# Reading a nanobody interface with a kinesin light chain

The target was a kinesin light chain from the fungal group Pleosporomycetidae, and its sequence may represent just one domain. The site was largely helical, with charged side chains, many of them basic, alongside tyrosine, leucine and alanine.

Target sequence: MHRQTLATREKVLGKEHPDTLTSVYCLAYLLADRHRYDESAALYKRACAGYRTVLGNDHPTTRACREHYTKMLASREQDPASLPPKIP

Starting nanobody: QVQLVESGGGLVQVGGSLRLSCVVSGSIADGNVMGWYRQAPGKRREMVADIFDDGGTNYAGSVKGRFTISRDNAKKTSYLQMNNVKPEDTGVYYCRLYSRRSYWGQGTQVTVSS

Structure prediction before any mutation:
Amino acid sequence: MHRQTLATREKVLGKEHPDTLTSVYCLAYLLADRHRYDESAALYKRACAGYRTVLGNDHPTTRACREHYTKMLASREQDPASLPPKIP
Amino acid sequence: QVQLVESGGGLVQVGGSLRLSCVVSGSIADGNVMGWYRQAPGKRREMVADIFDDGGTNYAGSVKGRFTISRDNAKKTSYLQMNNVKPEDTGVYYCRLYSRRSYWGQGTQVTVSS
């Protein structure tokens, strides 16, 4: 559902539209909740960058996005299954 | 192996300026945050500033408007520009990298003198 909504909003509204960014943000949150941290990180980076550009660094929405991004990063750090394979 | 090396600490007069640098060796994962923390004698280590891989920043209220964090992704380096320093800014400054793990530098001493 959320990937379909994102694809539709990208085509109709554009990649930087606030509603498109909200879809990116929501998908990032759901992927993190399902322990898909690397996919989540890419989307949070996009959402946070988009919100910062459109609304500004200190806007409450941008700050909330960064806060959720930080929480996801902390969860990834604490999850042993999310660590990269050992590299000799 | 990821390692963080701080530099730029030292003695600075009240109202003066100092610039700290932190160089990261090793790979940095997508989805990362570089940060600076500090610890004064007898106090807990506290966040000073964070800069995200998208360029967004957060600051502790006590330093906002006086300190600026920046990063150079090509050099894998973060910077903390400290302006209008106060005696309360004295302490050991640690850089931190949130990547797939949390990494810390060894710390660099900043001493603000009147």

All structures and binding outcomes here were computed, and none was checked by experiment. Residues are numbered sequentially along each chain, without an antibody numbering scheme. Each step mutated the parent, meaning the best design up to that point.

## CDR2 and the target's basic residues

The first step was G56T in CDR2. Relative to the parent, predicted affinity was sharply lowered. The glycine had only grazed target R52, N57 and R66, yet with threonine there the binder could not be placed reliably. The loop may have needed glycine's small size or unusual backbone freedom.

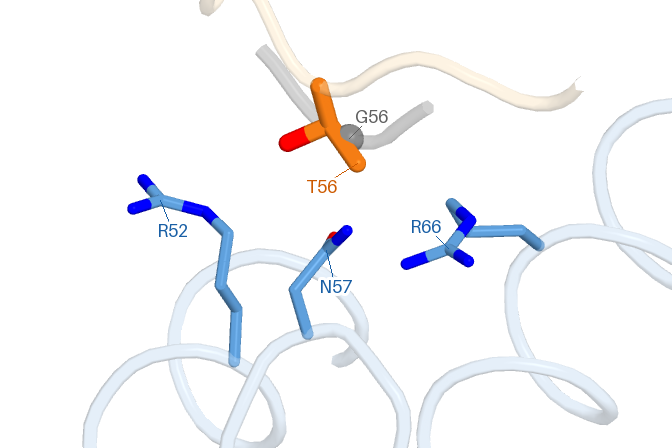
G56T near target R52, N57 and R66, with the old side chain in gray, the new one in orange and target residues in blue. Dashes in these pictures mark polar contacts in a single prediction; some don't hold up in repeat predictions, and the text doesn't count them.

Next, D53E+S99D was predicted to leave binding about unchanged, and the parent was kept. Binder D53 had rested against target K45 and hydrogen-bonded to Y69, while the backbone of S99 in CDR3 had bonded to target R76. Neither replacement held a steady contact. The binder shifted, bringing its V33 onto target Y69 and its Y37 onto target A74, which may have offset the losses.

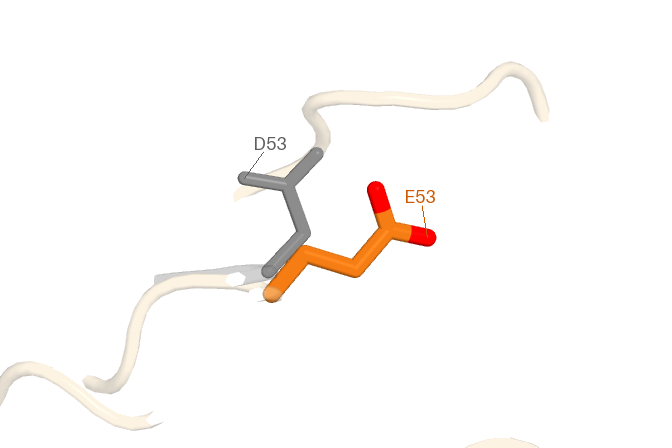
D53E, with the old binder laid onto the new pose and no target residue near enough to draw.

Carrying N58E, the binder was improved in predicted binding and became the parent. The asparagine had hydrogen-bonded to target R66. Glutamate packed against that arginine and formed salt bridges with both it and target R63, so a negative charge appeared to suit this basic stretch of helix.

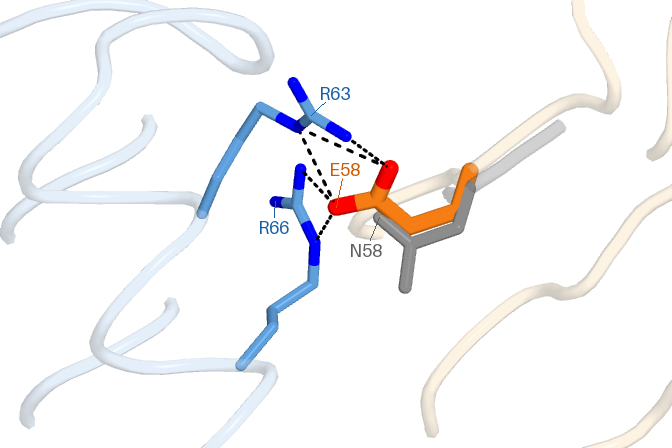
N58E beside target R63 and R66.

## CDR3 and the residues around target R76

The next step was R100S, which lowered predicted affinity. Binder R100 had formed a salt bridge with target D38, although it also lay near the like charge of target R76. Serine bonded to R76 through its backbone, but the bridge disappeared, as did the backbone bonds from binder D30 and G31 to R76. Relief from repulsion apparently did not repay these losses.

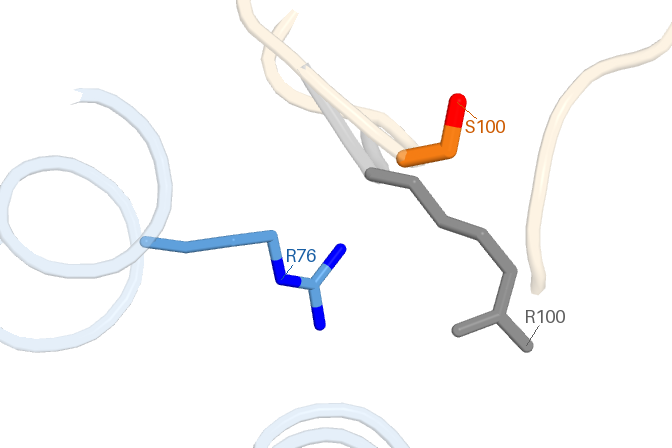
R100S with target R76, the old binder laid onto the new pose.

Y98H was predicted to weaken binding greatly. The tyrosine had lain against target L73 and A74, with hydrogen bonds to the A74 backbone and to target E77. With histidine, no dependable pose emerged. Its smaller, more polar ring probably could not supply the same combination of hydrophobic surface and reach.

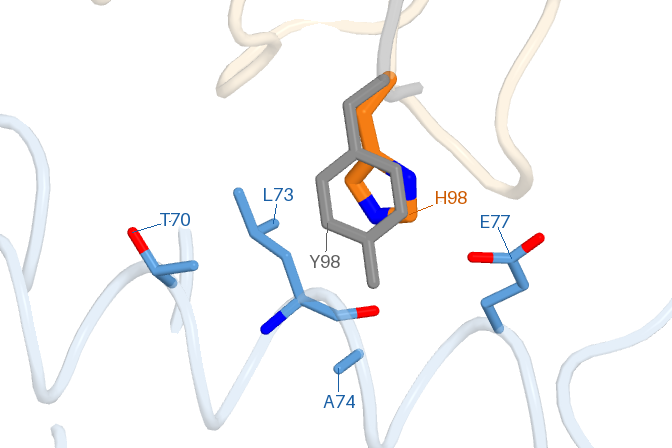
Y98H laid onto the parent's pose, with target T70, L73, A74 and E77.

## Contacts across the CDR loops

With D50N+G55S in CDR2, the binder was improved in modelled binding, and both mutations were carried forward. Position 50 had no stable target contact before or after, and position 55 only skimmed target R52. Elsewhere, binder Y98 gained a hydrogen bond to the backbone of target L73, while binder E58 lost its bridge to target R63. These contacts did not clearly explain the gain, and neither mutation was tested alone.

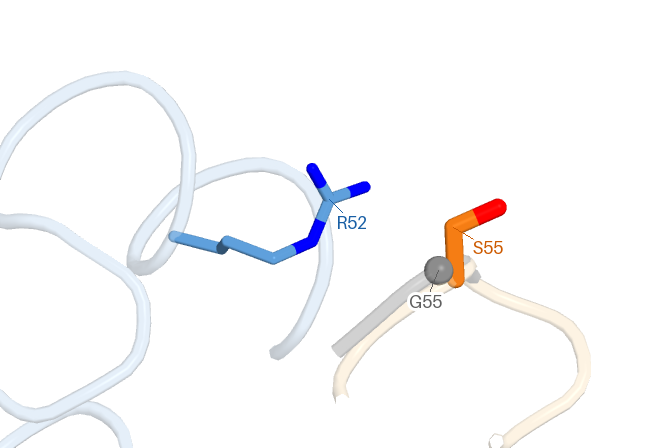
G55S beside target R52.

Then came R100F+R101S, and predicted affinity fell far below the parent's. Phenylalanine settled against target P84 and P85 but gave up the arginine's salt bridge to target D38 and hydrogen bond to the target S82 backbone. Position 101 made only glancing contact either way. The lost bridge echoed R100S, though the paired change left the blame uncertain.

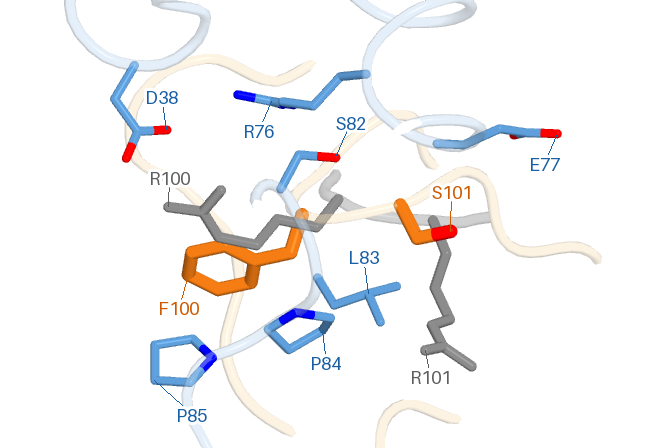
R100F+R101S with target D38, R76, E77 and S82 through P85.

N32L+E58Q was predicted to weaken binding. N32 in CDR1 had just brushed target Y69, and leucine found no lasting partner. Glutamine at 58 kept glutamate's approximate shape without its charge, and the packing and salt bridge with target R66 dwindled to a light touch. That loss was a plausible cause, but the CDR1 backbone also let go of target R76.

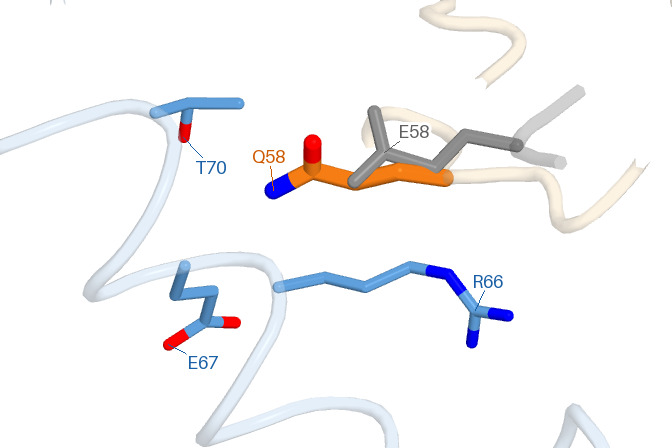
E58Q with target R66, E67 and T70.

Carrying F52A, the binder was severely impaired in predicted binding. The phenylalanine had packed against target R66 and Y69, and without it no trustworthy pose was found. An aromatic ring offers a broad face to both arginine and tyrosine, which alanine's methyl group presumably could not replace.

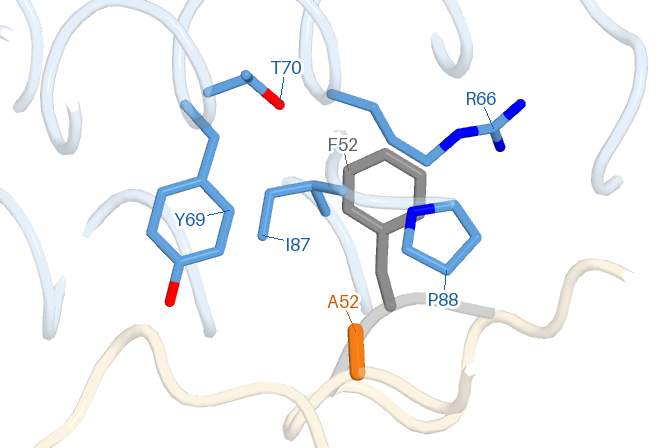
F52A with target R66, Y69, T70, I87 and P88.

The following step, N32Y+R100Q, greatly lowered predicted affinity. Tyrosine at 32 lost the asparagine's faint contact with target Y69 and made no steady one of its own. Glutamine at 100 bonded through its backbone to target R76, but the bridge to target D38 was gone. The pose moved, and binder D30 and G31 lost their bonds to R76, as they had in R100S. Either mutation could have contributed.

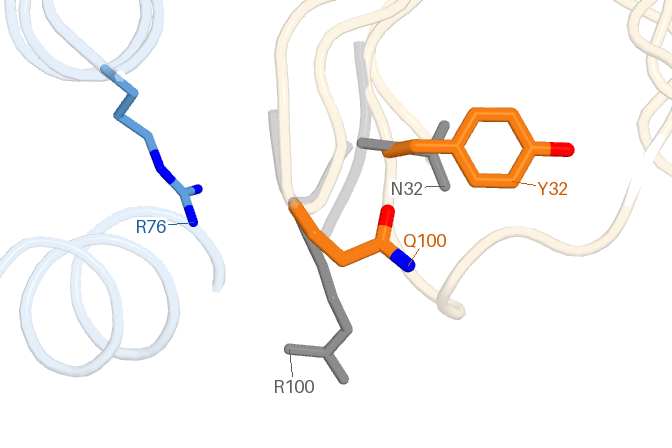
N32Y+R100Q with target R76, the old binder laid onto the new pose.

A29D in CDR1 was predicted to weaken binding. The alanine had been in marginal contact with target R76, but aspartate formed no salt bridge there and held no other contact. Binder R100 gained packing against R76 while binder S99 lost its backbone bond to it, suggesting an indirect effect. Placing an acid near an arginine did not ensure that they paired.

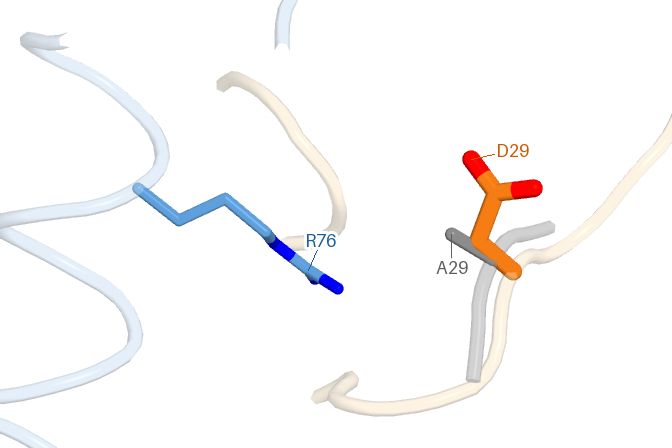
A29D near target R76.

## The CDR3 backbone and the end of the target helix

With R101G, the binder was improved in predicted binding and became the new parent. The arginine had only grazed target E77, L83 and P84, whereas glycine made backbone-to-backbone hydrogen bonds with target L73 and R76. Losing the side chain probably let the loop fit against the end of the helix. CDR1 also engaged further: its D30 formed a salt bridge with target K45, and its N32 backbone and V33 side chain met target Y69. In exchange, binder D54 and T57 gave up some contacts.

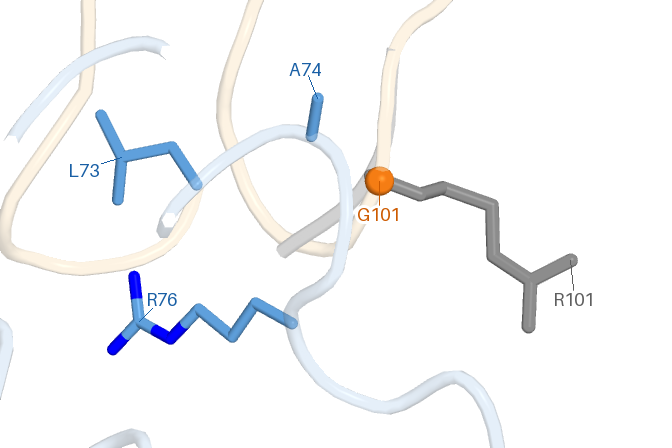
R101G with target L73, A74 and R76, the old binder laid onto the new pose.

At the same position, G101S lowered predicted affinity. Serine lost the backbone bonds and merely skimmed target E77 and L83. The new CDR1 contacts vanished, and the earlier ones of binder D54 and T57 returned. Since even a small side chain reversed the arrangement, the benefit seemed to depend on glycine itself more than on removing arginine's charge.

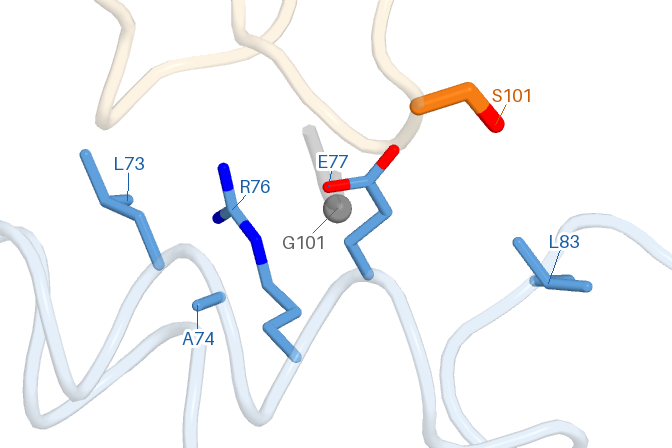
G101S with target L73, A74, R76, E77 and L83.

## The charged flanks of the site

E58R was predicted to weaken binding. In this parent, the glutamate still packed against target R66, though it no longer formed a salt bridge. Arginine lost that packing and paired with target E67, while binder D54 gained a bridge to R66. The new pairs were not enough, perhaps because a positive charge now sat near target R63 and R66.

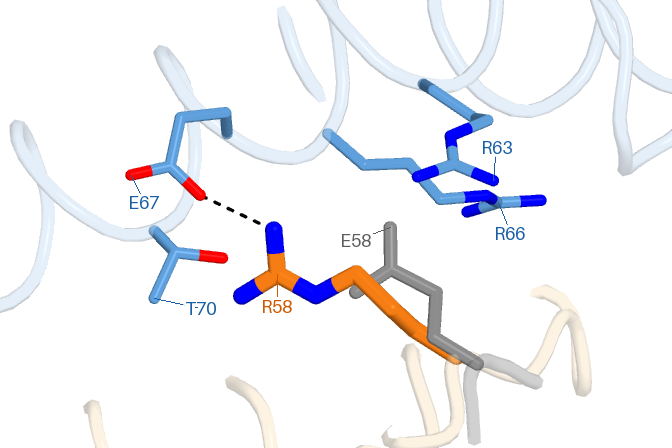
E58R among target R63, R66, E67 and T70.

Carrying G56D+E58Y, the binder was heavily impaired in predicted binding. The local contacts looked favorable: aspartate replaced glycine's light touches with salt bridges to target R52 and R66, and tyrosine preserved the packing on R66. However, binder N32 and V33 lost their contacts with target Y69. Together with G56T, this suggested that a side chain at 56 disturbed the wider fit, although E58Y may have shared the cost.

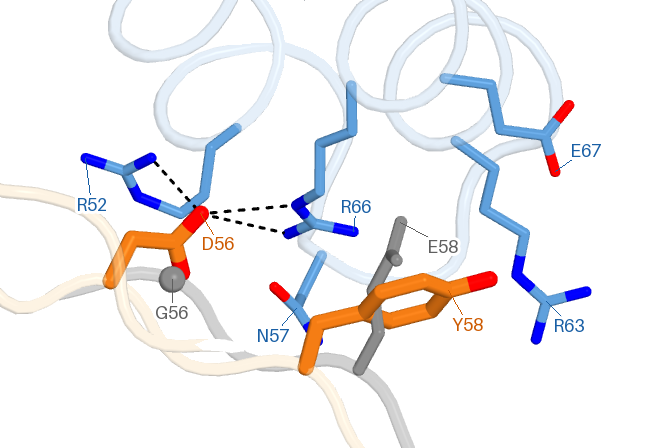
G56D+E58Y with target R52, N57, R63, R66 and E67.

With R100L in CDR3, predicted affinity was lowered relative to the parent. Leucine packed against target Y37 and R76 and bonded to R76 through its backbone, but it could not pair with target D38. The backbones of binder D30, G31 and S99 also released R76. As with phenylalanine earlier, hydrophobic contact appeared to be a poor substitute for the arginine's interactions.

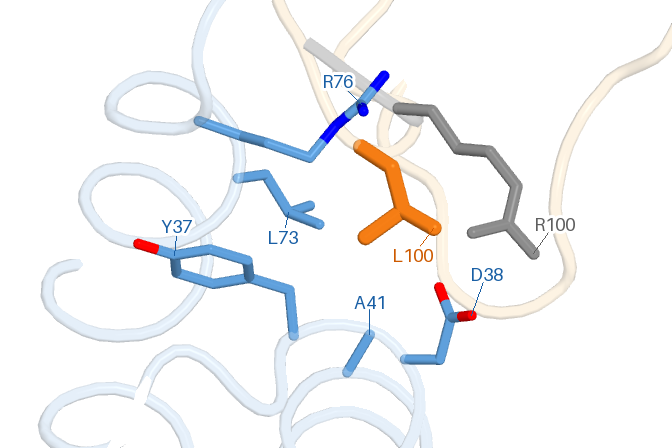
R100L with target Y37, D38, A41, L73 and R76, the old binder laid onto the new pose.

## What this target wanted from a binder

The best design carried D50N+G55S+N58E+R101G. It was predicted to bind far better than the starting nanobody, and its interface was modelled with confidence.

Final sequence: QVQLVESGGGLVQVGGSLRLSCVVSGSIADGNVMGWYRQAPGKRREMVANIFDDSGTEYAGSVKGRFTISRDNAKKTSYLQMNNVKPEDTGVYYCRLYSRGSYWGQGTQVTVSS

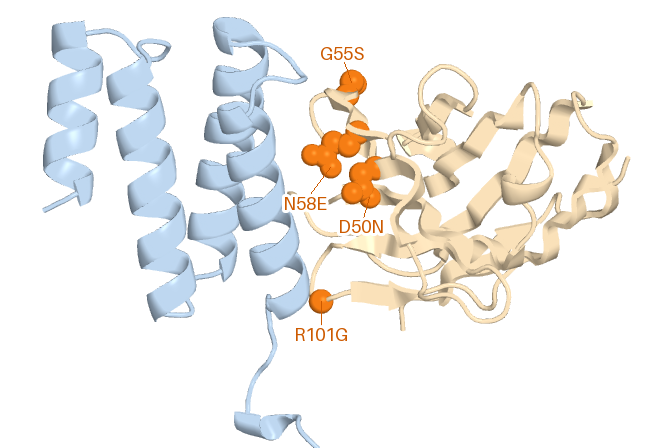
The whole final complex, with the target in pale blue, the binder in pale orange and side chains that differ from the start as orange spheres.

The predictions favored large aromatic residues along the target helix, with binder F52 against target R66 and Y69, and binder Y98 against target T70, L73 and A74. Around them they favored complementary charge: glutamate at binder position 58 beside target R66, and arginine at 100 paired with target D38. The final model also held salt bridges from binder D30, D54 and K64 to target K45, R52 and D58, respectively, though those positions were never mutated.

Backbone fit also appeared to matter. Glycine was preferred at binder position 101, where the main chain bonded to target L73 and R76, and at 56, despite little direct contact. Binder N50 and S55 were supported only as a pair.

The predictions argued against shrinking the aromatics, replacing either of those glycines, removing the charge at 100, reversing it at 58 or adding an acid at 29. Several losing variants gained a salt bridge or new packing while CDR1 lost its hold on target Y69 or R76, so a new contact was best judged alongside what the rest of the interface gave up.